Target, Cyanovirin-N domain-containing protein: MKFFALTPLLLSIGGAAANARYCLCAADGNGEDQATRRVCNRYIEGVLKMNDGGSVHLGKTSDGLDHDLCVGDTDDAFIWEDFGRQCQEIGKVASLNCWRDDD

Starting antibody Fv, with heavy (HC) and light (LC) chains each numbered sequentially: VH: EVQLVESGGGLIQPGGSLRLSCAASGLTVSDNFMHWVRQAPGKGLEWVSVLQSPSLTYYADSVKGRFTISRNNSKNTLYLQMNSLRAEDTAIYYCARQKRFYLDSWGQGTLVTVSS VL: DIQMTQSPSSVSASVGDRVTITCRASQGIGKNLAWYQQKPGKAPQLLIYAASNLQSGVPPRFSGSGSGTDFTLTITSLQPEDFASYYCQQPGSWGRFTFGGGTKVEIK

All structures and outcomes here are computed predictions, and none has been confirmed by experiment.

## Round 1

Problem: Is swapping HC tyrosine 102 to asparagine predicted to favour or disfavour binding?

Solution: It favours predicted binding, and the variant becomes the working design. Neither residue at this CDR-H3 position contacts the target steadily, and LC Asn32 stops resting against target Gly29, so the contacts leave the gain unexplained.

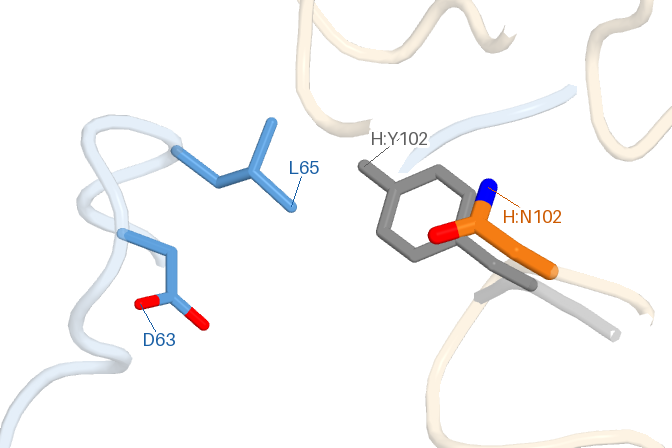
HC tyrosine 102 (old side chain, grey) to asparagine (new, orange), with target Asp63 and Leu65 (blue). Here and below, any dashes link polar atoms that lie close in one sampled model; the description keeps to bonds found in a majority of the models.

## Round 2

Problem: Label HC phenylalanine 101 to leucine as a predicted gain, loss or neutral change.

Solution: A large loss. In CDR-H3, Phe101 lies against target Leu24 and Leu65, whereas the variant cannot be placed reliably. This hydrophobic patch probably needs the broad aromatic ring.

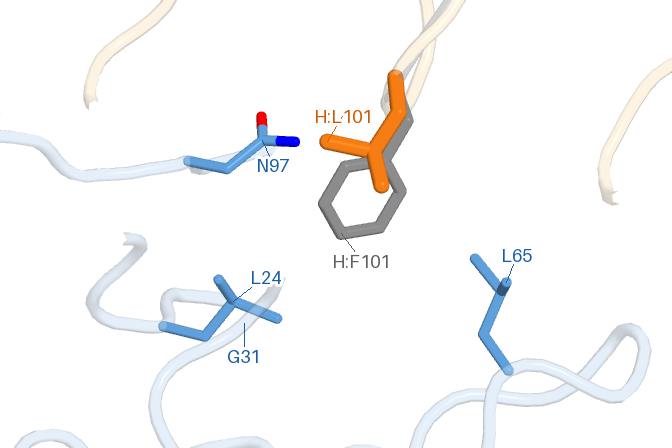
HC phenylalanine 101 to leucine, overlaid on the earlier pose, with target Leu24, Leu65 and Asn97.

## Round 3

Problem: True or false: HC aspartate 31 to tyrosine changes predicted binding very little.

Solution: False; predicted binding improves, and the swap is kept. Both residues sit against target Arg100 from CDR-H1. The ring may offer more surface while removing a negative charge near the target's acidic tail.

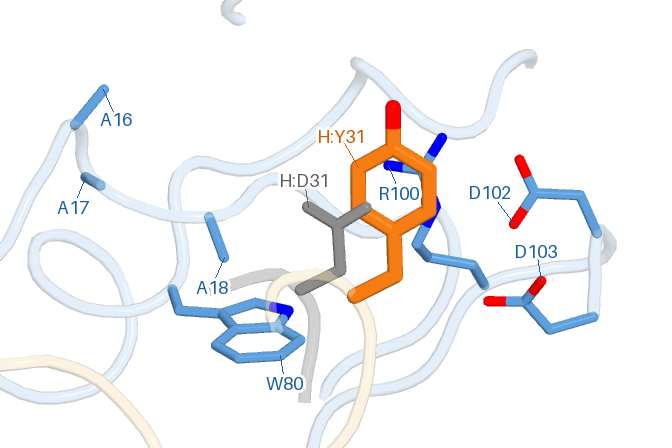
HC aspartate 31 to tyrosine, with target Trp80, Arg100, Asp102 and Asp103.

## Round 4

Problem: Up, down or flat: where does LC alanine 50 to aspartate send predicted binding?

Solution: Far down. Ala50 in CDR-L2 touches target Leu65, and the variant has no dependable pose. A carboxylate likely suits neither that hydrophobic neighbour nor nearby target Asp63.

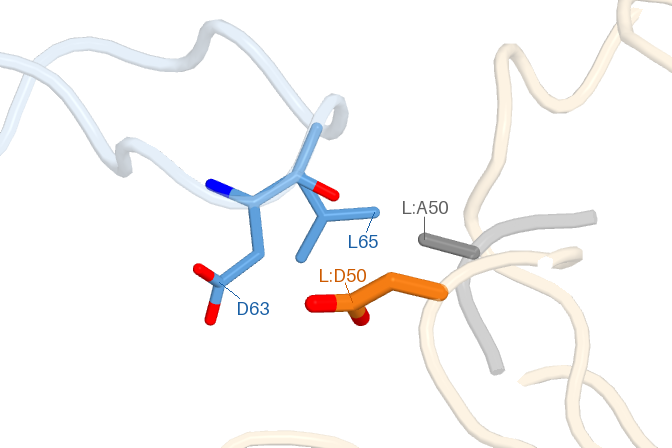
LC alanine 50 to aspartate, with target Asp63 and Leu65.

## Round 5

Problem: Which is predicted to bind more tightly, the working design or its HC arginine 100 to isoleucine variant?

Solution: The working design, by far. Its CDR-H3 arginine lies against target Trp99 and hydrogen-bonds to target Ser62 and, through its backbone, target Asn97. The variant's placement is uncertain; branched, uncharged isoleucine may lack the necessary reach and polarity.

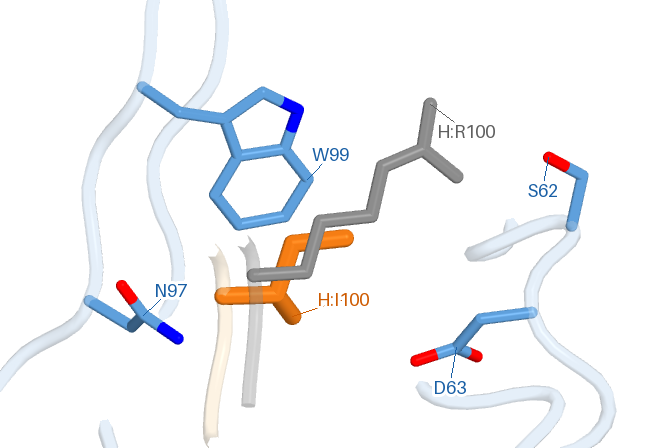
HC arginine 100 to isoleucine, with target Ser62, Asp63, Asn97 and Trp99.

## Round 6

Problem: If HC arginine 97 to lysine were the only change, would predicted binding stay the same?

Solution: Yes, roughly, so arginine stays. Here this CDR-H3 arginine only grazes target Asp103, while lysine forms a salt bridge with it. Despite further new contacts elsewhere, either positive residue seems to serve.

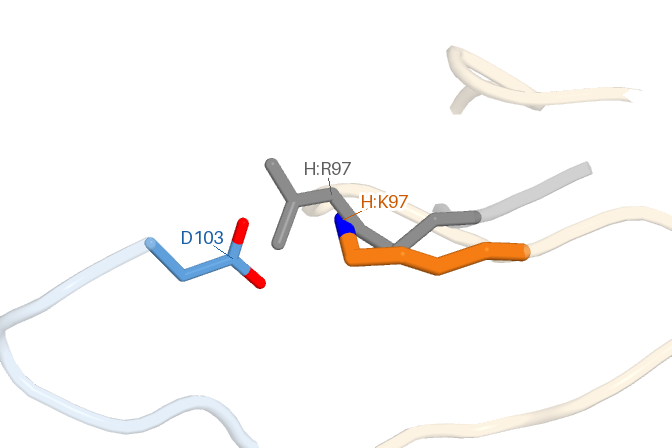
HC arginine 97 to lysine, with target Asp103.

## Round 7

Problem: Does HC arginine 100 to lysine favour or disfavour modelled binding?

Solution: It favours modelled binding and is carried forward. Lysine gives up the bond to target Ser62 but preserves the contacts with target Asn97 and Trp99. Target Asp103 gains packing from HC Leu27 and a salt bridge from HC Lys99, suggesting that a slimmer cation lets the loops settle better.

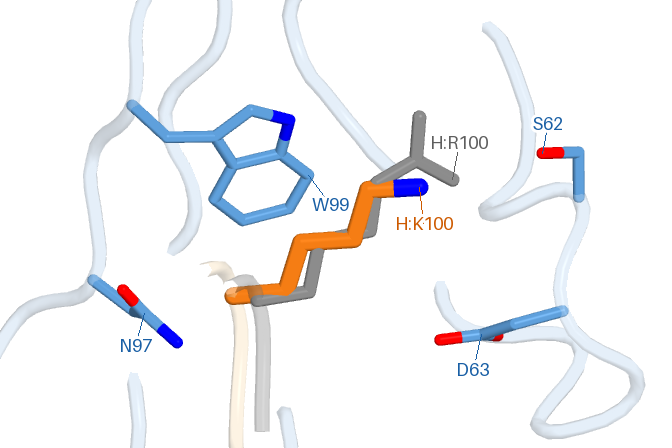
HC arginine 100 to lysine, with target Ser62, Asp63, Asn97 and Trp99.

## Round 8

Problem: Is HC arginine 97 to glutamate a gain, a loss or neutral for predicted binding?

Solution: A loss. The working design's salt bridge from HC Arg97 to target Asp103 disappears, and glutamate finds no steady partner. Contacts form elsewhere, but CDR-H1 loses some with target Asp102 and Asp103, plausibly because the acidic tail is repelled.

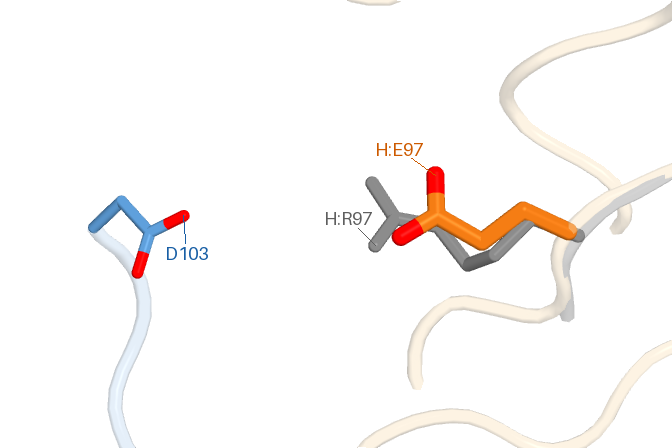
HC arginine 97 to glutamate, with target Asp103.

## Round 9

Problem: True or false: HC phenylalanine 33 to tyrosine leaves predicted binding nearly unchanged.

Solution: False; predicted binding deteriorates sharply. Both rings reach target Trp80 and Asn97 from CDR-H1, but tyrosine trades packing against target Cys98 for a hydrogen bond to its backbone. Burying the hydroxyl may cost more than that bond repays.

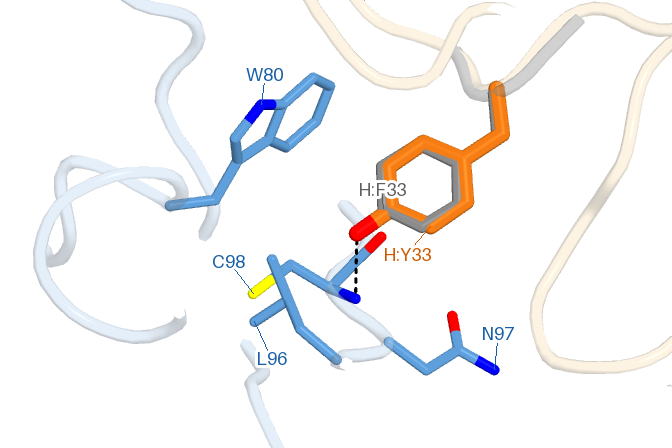
HC phenylalanine 33 to tyrosine, with target Trp80, Leu96, Asn97 and Cys98.

## Round 10

Problem: With LC asparagine 32 to serine and LC glycine 92 to aspartate, is predicted binding up, down or flat?

Solution: Down. Asn32 in CDR-L1 bonds to the backbone of target Gly29 and touches target Leu65; serine bonds to target Asn30 instead. In CDR-L3, Gly92 skims target Asp28, where aspartate brings like charges together. Either swap could be responsible.

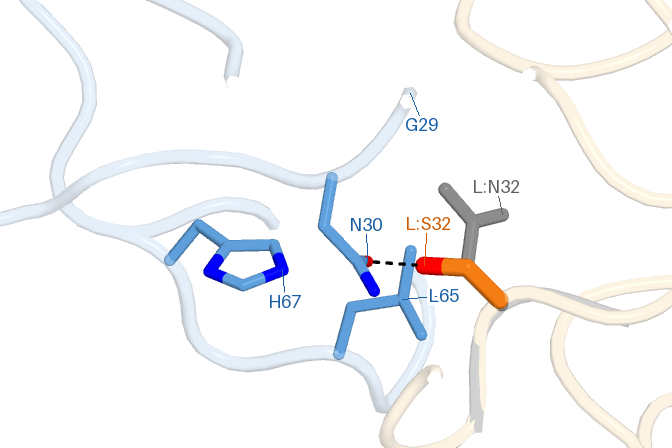
LC asparagine 32 to serine, with target Gly29, Asn30, Leu65 and His67.

## Round 11

Problem: A variant combines HC glycine 26 to valine and HC tyrosine 58 to arginine. Is it or the working design expected to bind more tightly?

Solution: The working design, by a wide margin. Position 26 in CDR-H1 grazes target Asp103 either way, while position 58 in CDR-H2 loses its faint touch on target Ala94. Other CDR-H1 contacts with the acidic tail vanish, which may matter, but neither swap can be singled out.

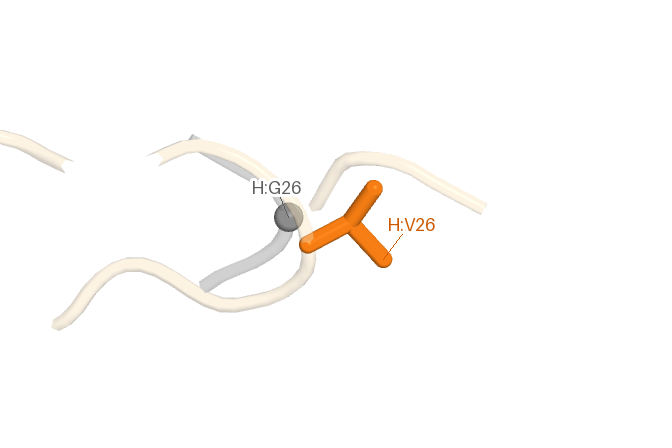
HC glycine 26 to valine, with no target residue near enough to draw.

## Round 12

Problem: If LC proline 91 to leucine and LC serine 93 to alanine were the only changes, would predicted binding stay the same?

Solution: No, it would increase, and both CDR-L3 swaps are kept. Leu91 loses proline's backbone bond to target Gly29, while LC Gln90 gains a bond there. Serine's bonds to target Asp28 give way to a bond from alanine's backbone and packing against target Ala27 and Asp28. The loop may fit more snugly, though credit belongs to the pair.

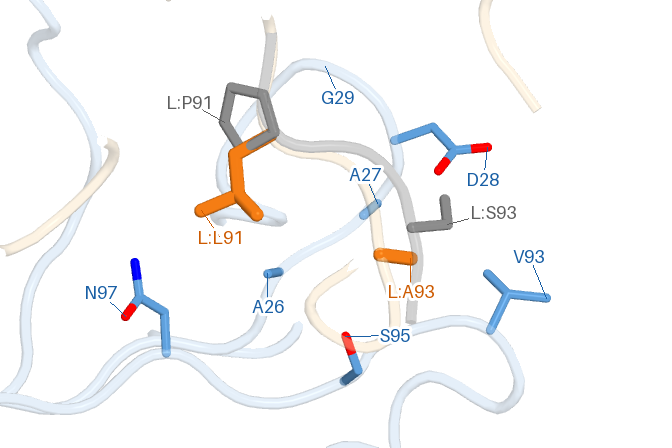
LC proline 91 to leucine and serine 93 to alanine, with target Ala27, Asp28, Gly29 and Asn97.

## Round 13

Problem: Does LC glycine 28 to phenylalanine favour or disfavour computed binding?

Solution: It does neither, and glycine stays. From CDR-L1, glycine brushes target Asn30, and the ring only skims target Gly29 and Asn30. The extra bulk apparently finds no pocket.

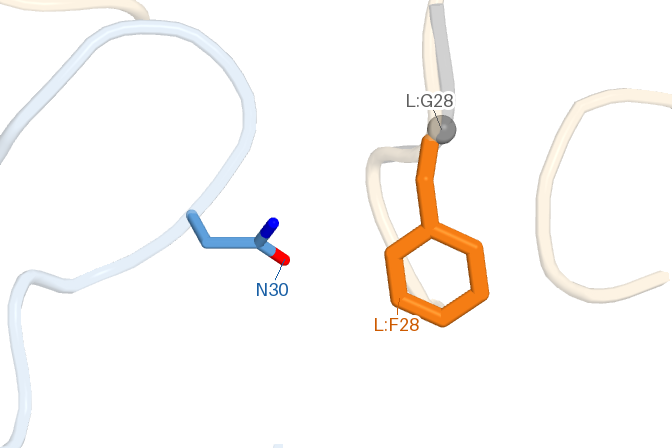
LC glycine 28 to phenylalanine, with target Asn30.

## Round 14

Problem: Label HC glutamine 52 to phenylalanine as gain, loss or neutral for predicted binding.

Solution: A large loss. Gln52 in CDR-H2 bonds through its backbone to target Trp80 and through its side chain to the backbone of target Leu96. No reliable pose emerges with phenylalanine, which cannot make the latter bond and may crowd the site.

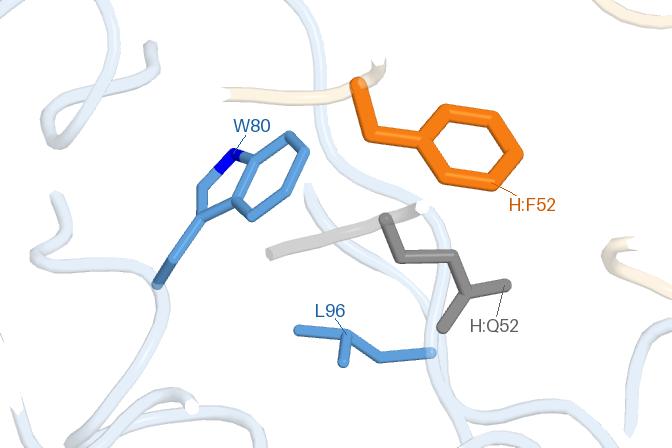
HC glutamine 52 to phenylalanine, with target Trp80 and Leu96.

## Round 15

Problem: True or false: LC tryptophan 94 to asparagine makes little difference to predicted binding.

Solution: True, and tryptophan stays. Asparagine sheds this CDR-L3 ring's packing against target Gln88, Val93, Ala94 and Ser95 but keeps its backbone bond to Ser95. The backbone may matter more here than the ring.

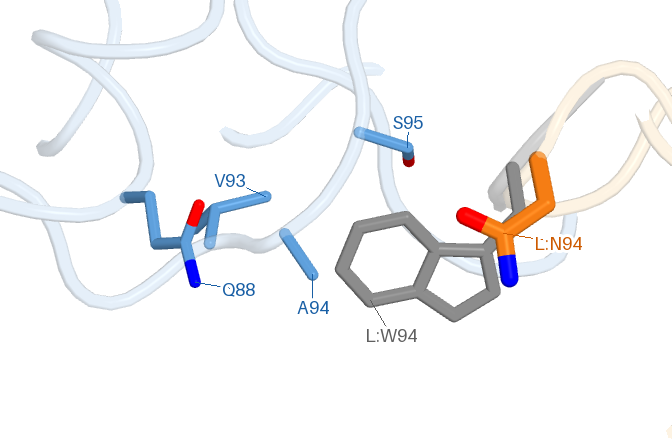
LC tryptophan 94 to asparagine, with target Gln88, Val93, Ala94 and Ser95.

## Round 16

Problem: Up, down or flat: how does predicted binding respond to HC glutamine 52 to glutamate plus LC alanine 93 to lysine?

Solution: Far down. Glutamate bonds to target Ser95 in place of Trp80 and Leu96. Lysine still touches target Asp28 but loses the backbone bond there and the packing against target Ala27. CDR-H1 also loses contacts with the acidic tail. Either swap, or both, may be to blame.

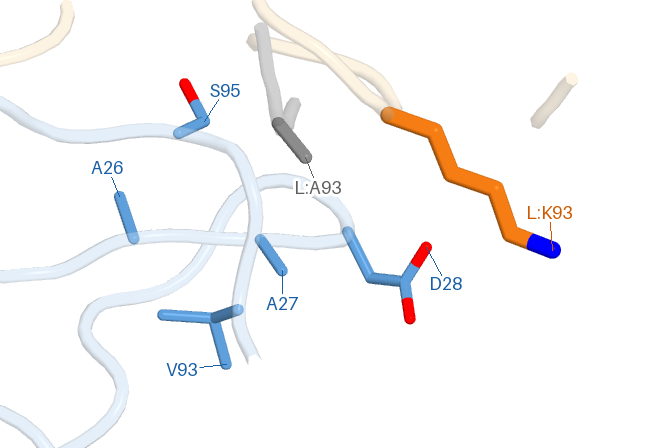
LC alanine 93 to lysine, with target Ala27, Asp28 and Ser95.

## Round 17

Problem: Compare the HC lysine 100 to histidine variant with the working design: which is predicted to bind more tightly?

Solution: The working design. Histidine keeps the contacts with target Asn97 and Trp99 and adds a hydrogen bond to the latter, but HC Thr28 and Tyr31 lose their hold on the acidic tail. Taken with isoleucine, arginine and lysine, this suggests a preference for a long, flexible cation.

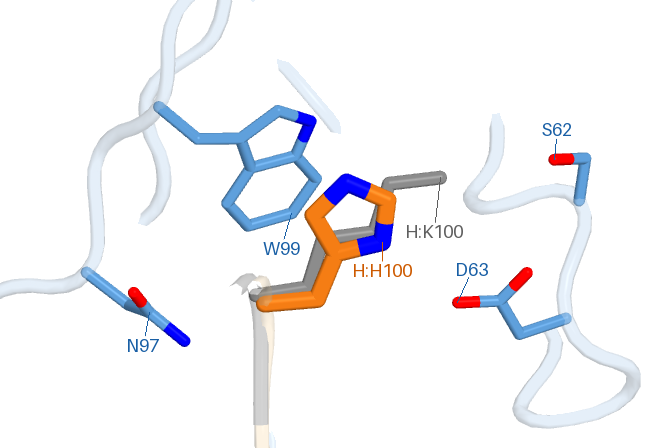
HC lysine 100 to histidine, with target Ser62, Asp63, Asn97 and Trp99.

## What the predictions favour

The best design carries HC Tyr31, Lys100 and Asn102 with LC Leu91 and Ala93, and is predicted to bind far better than the start: VH: EVQLVESGGGLIQPGGSLRLSCAASGLTVSYNFMHWVRQAPGKGLEWVSVLQSPSLTYYADSVKGRFTISRNNSKNTLYLQMNSLRAEDTAIYYCARQKKFNLDSWGQGTLVTVSS VL: DIQMTQSPSSVSASVGDRVTITCRASQGIGKNLAWYQQKPGKAPQLLIYAASNLQSGVPPRFSGSGSGTDFTLTITSLQPEDFASYYCQQLGAWGRFTFGGGTKVEIK

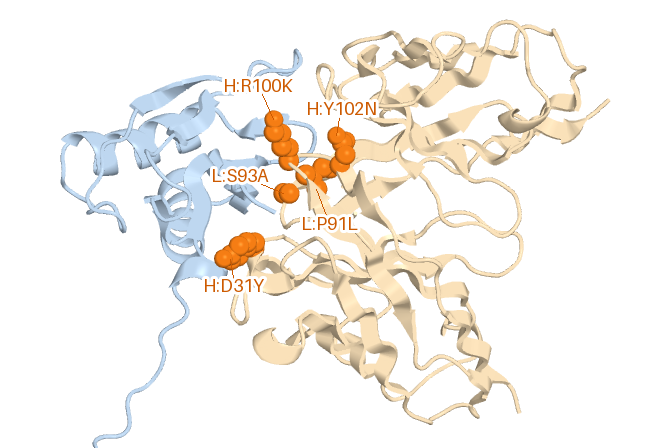
The final complex, with the target pale blue, the binder pale orange and the changed side chains as orange spheres.

The predictions favour phenylalanine at HC 33, against target Trp80 and Leu96 to Cys98, and at HC 101, against target Leu24, Leu65 and Trp99. They also favour a neutral hydrogen-bonding glutamine at HC 52. Nearby HC Ser53 and Ser55 bond to target Glu81, though they remain untested.

Toward the target's acidic tail, the preference is for tyrosine at HC 31 and a positive residue at HC 97. Beside target Trp99, lysine fares best of the residues tried at HC 100. Asparagine at HC 102 helps without steady contact. The light chain does best with small, nonpolar Ala50 against target Leu65, and with Leu91 and Ala93 together beside target Ala27 to Gly29, while LC 28 and 94 tolerate the swaps tried.

The predictions argue against acidic residues at LC 50 or HC 97, a hydroxyl on the HC 33 ring, an aromatic at HC 52, and giving up the ring at HC 101 or the flexible positive side chain at HC 100.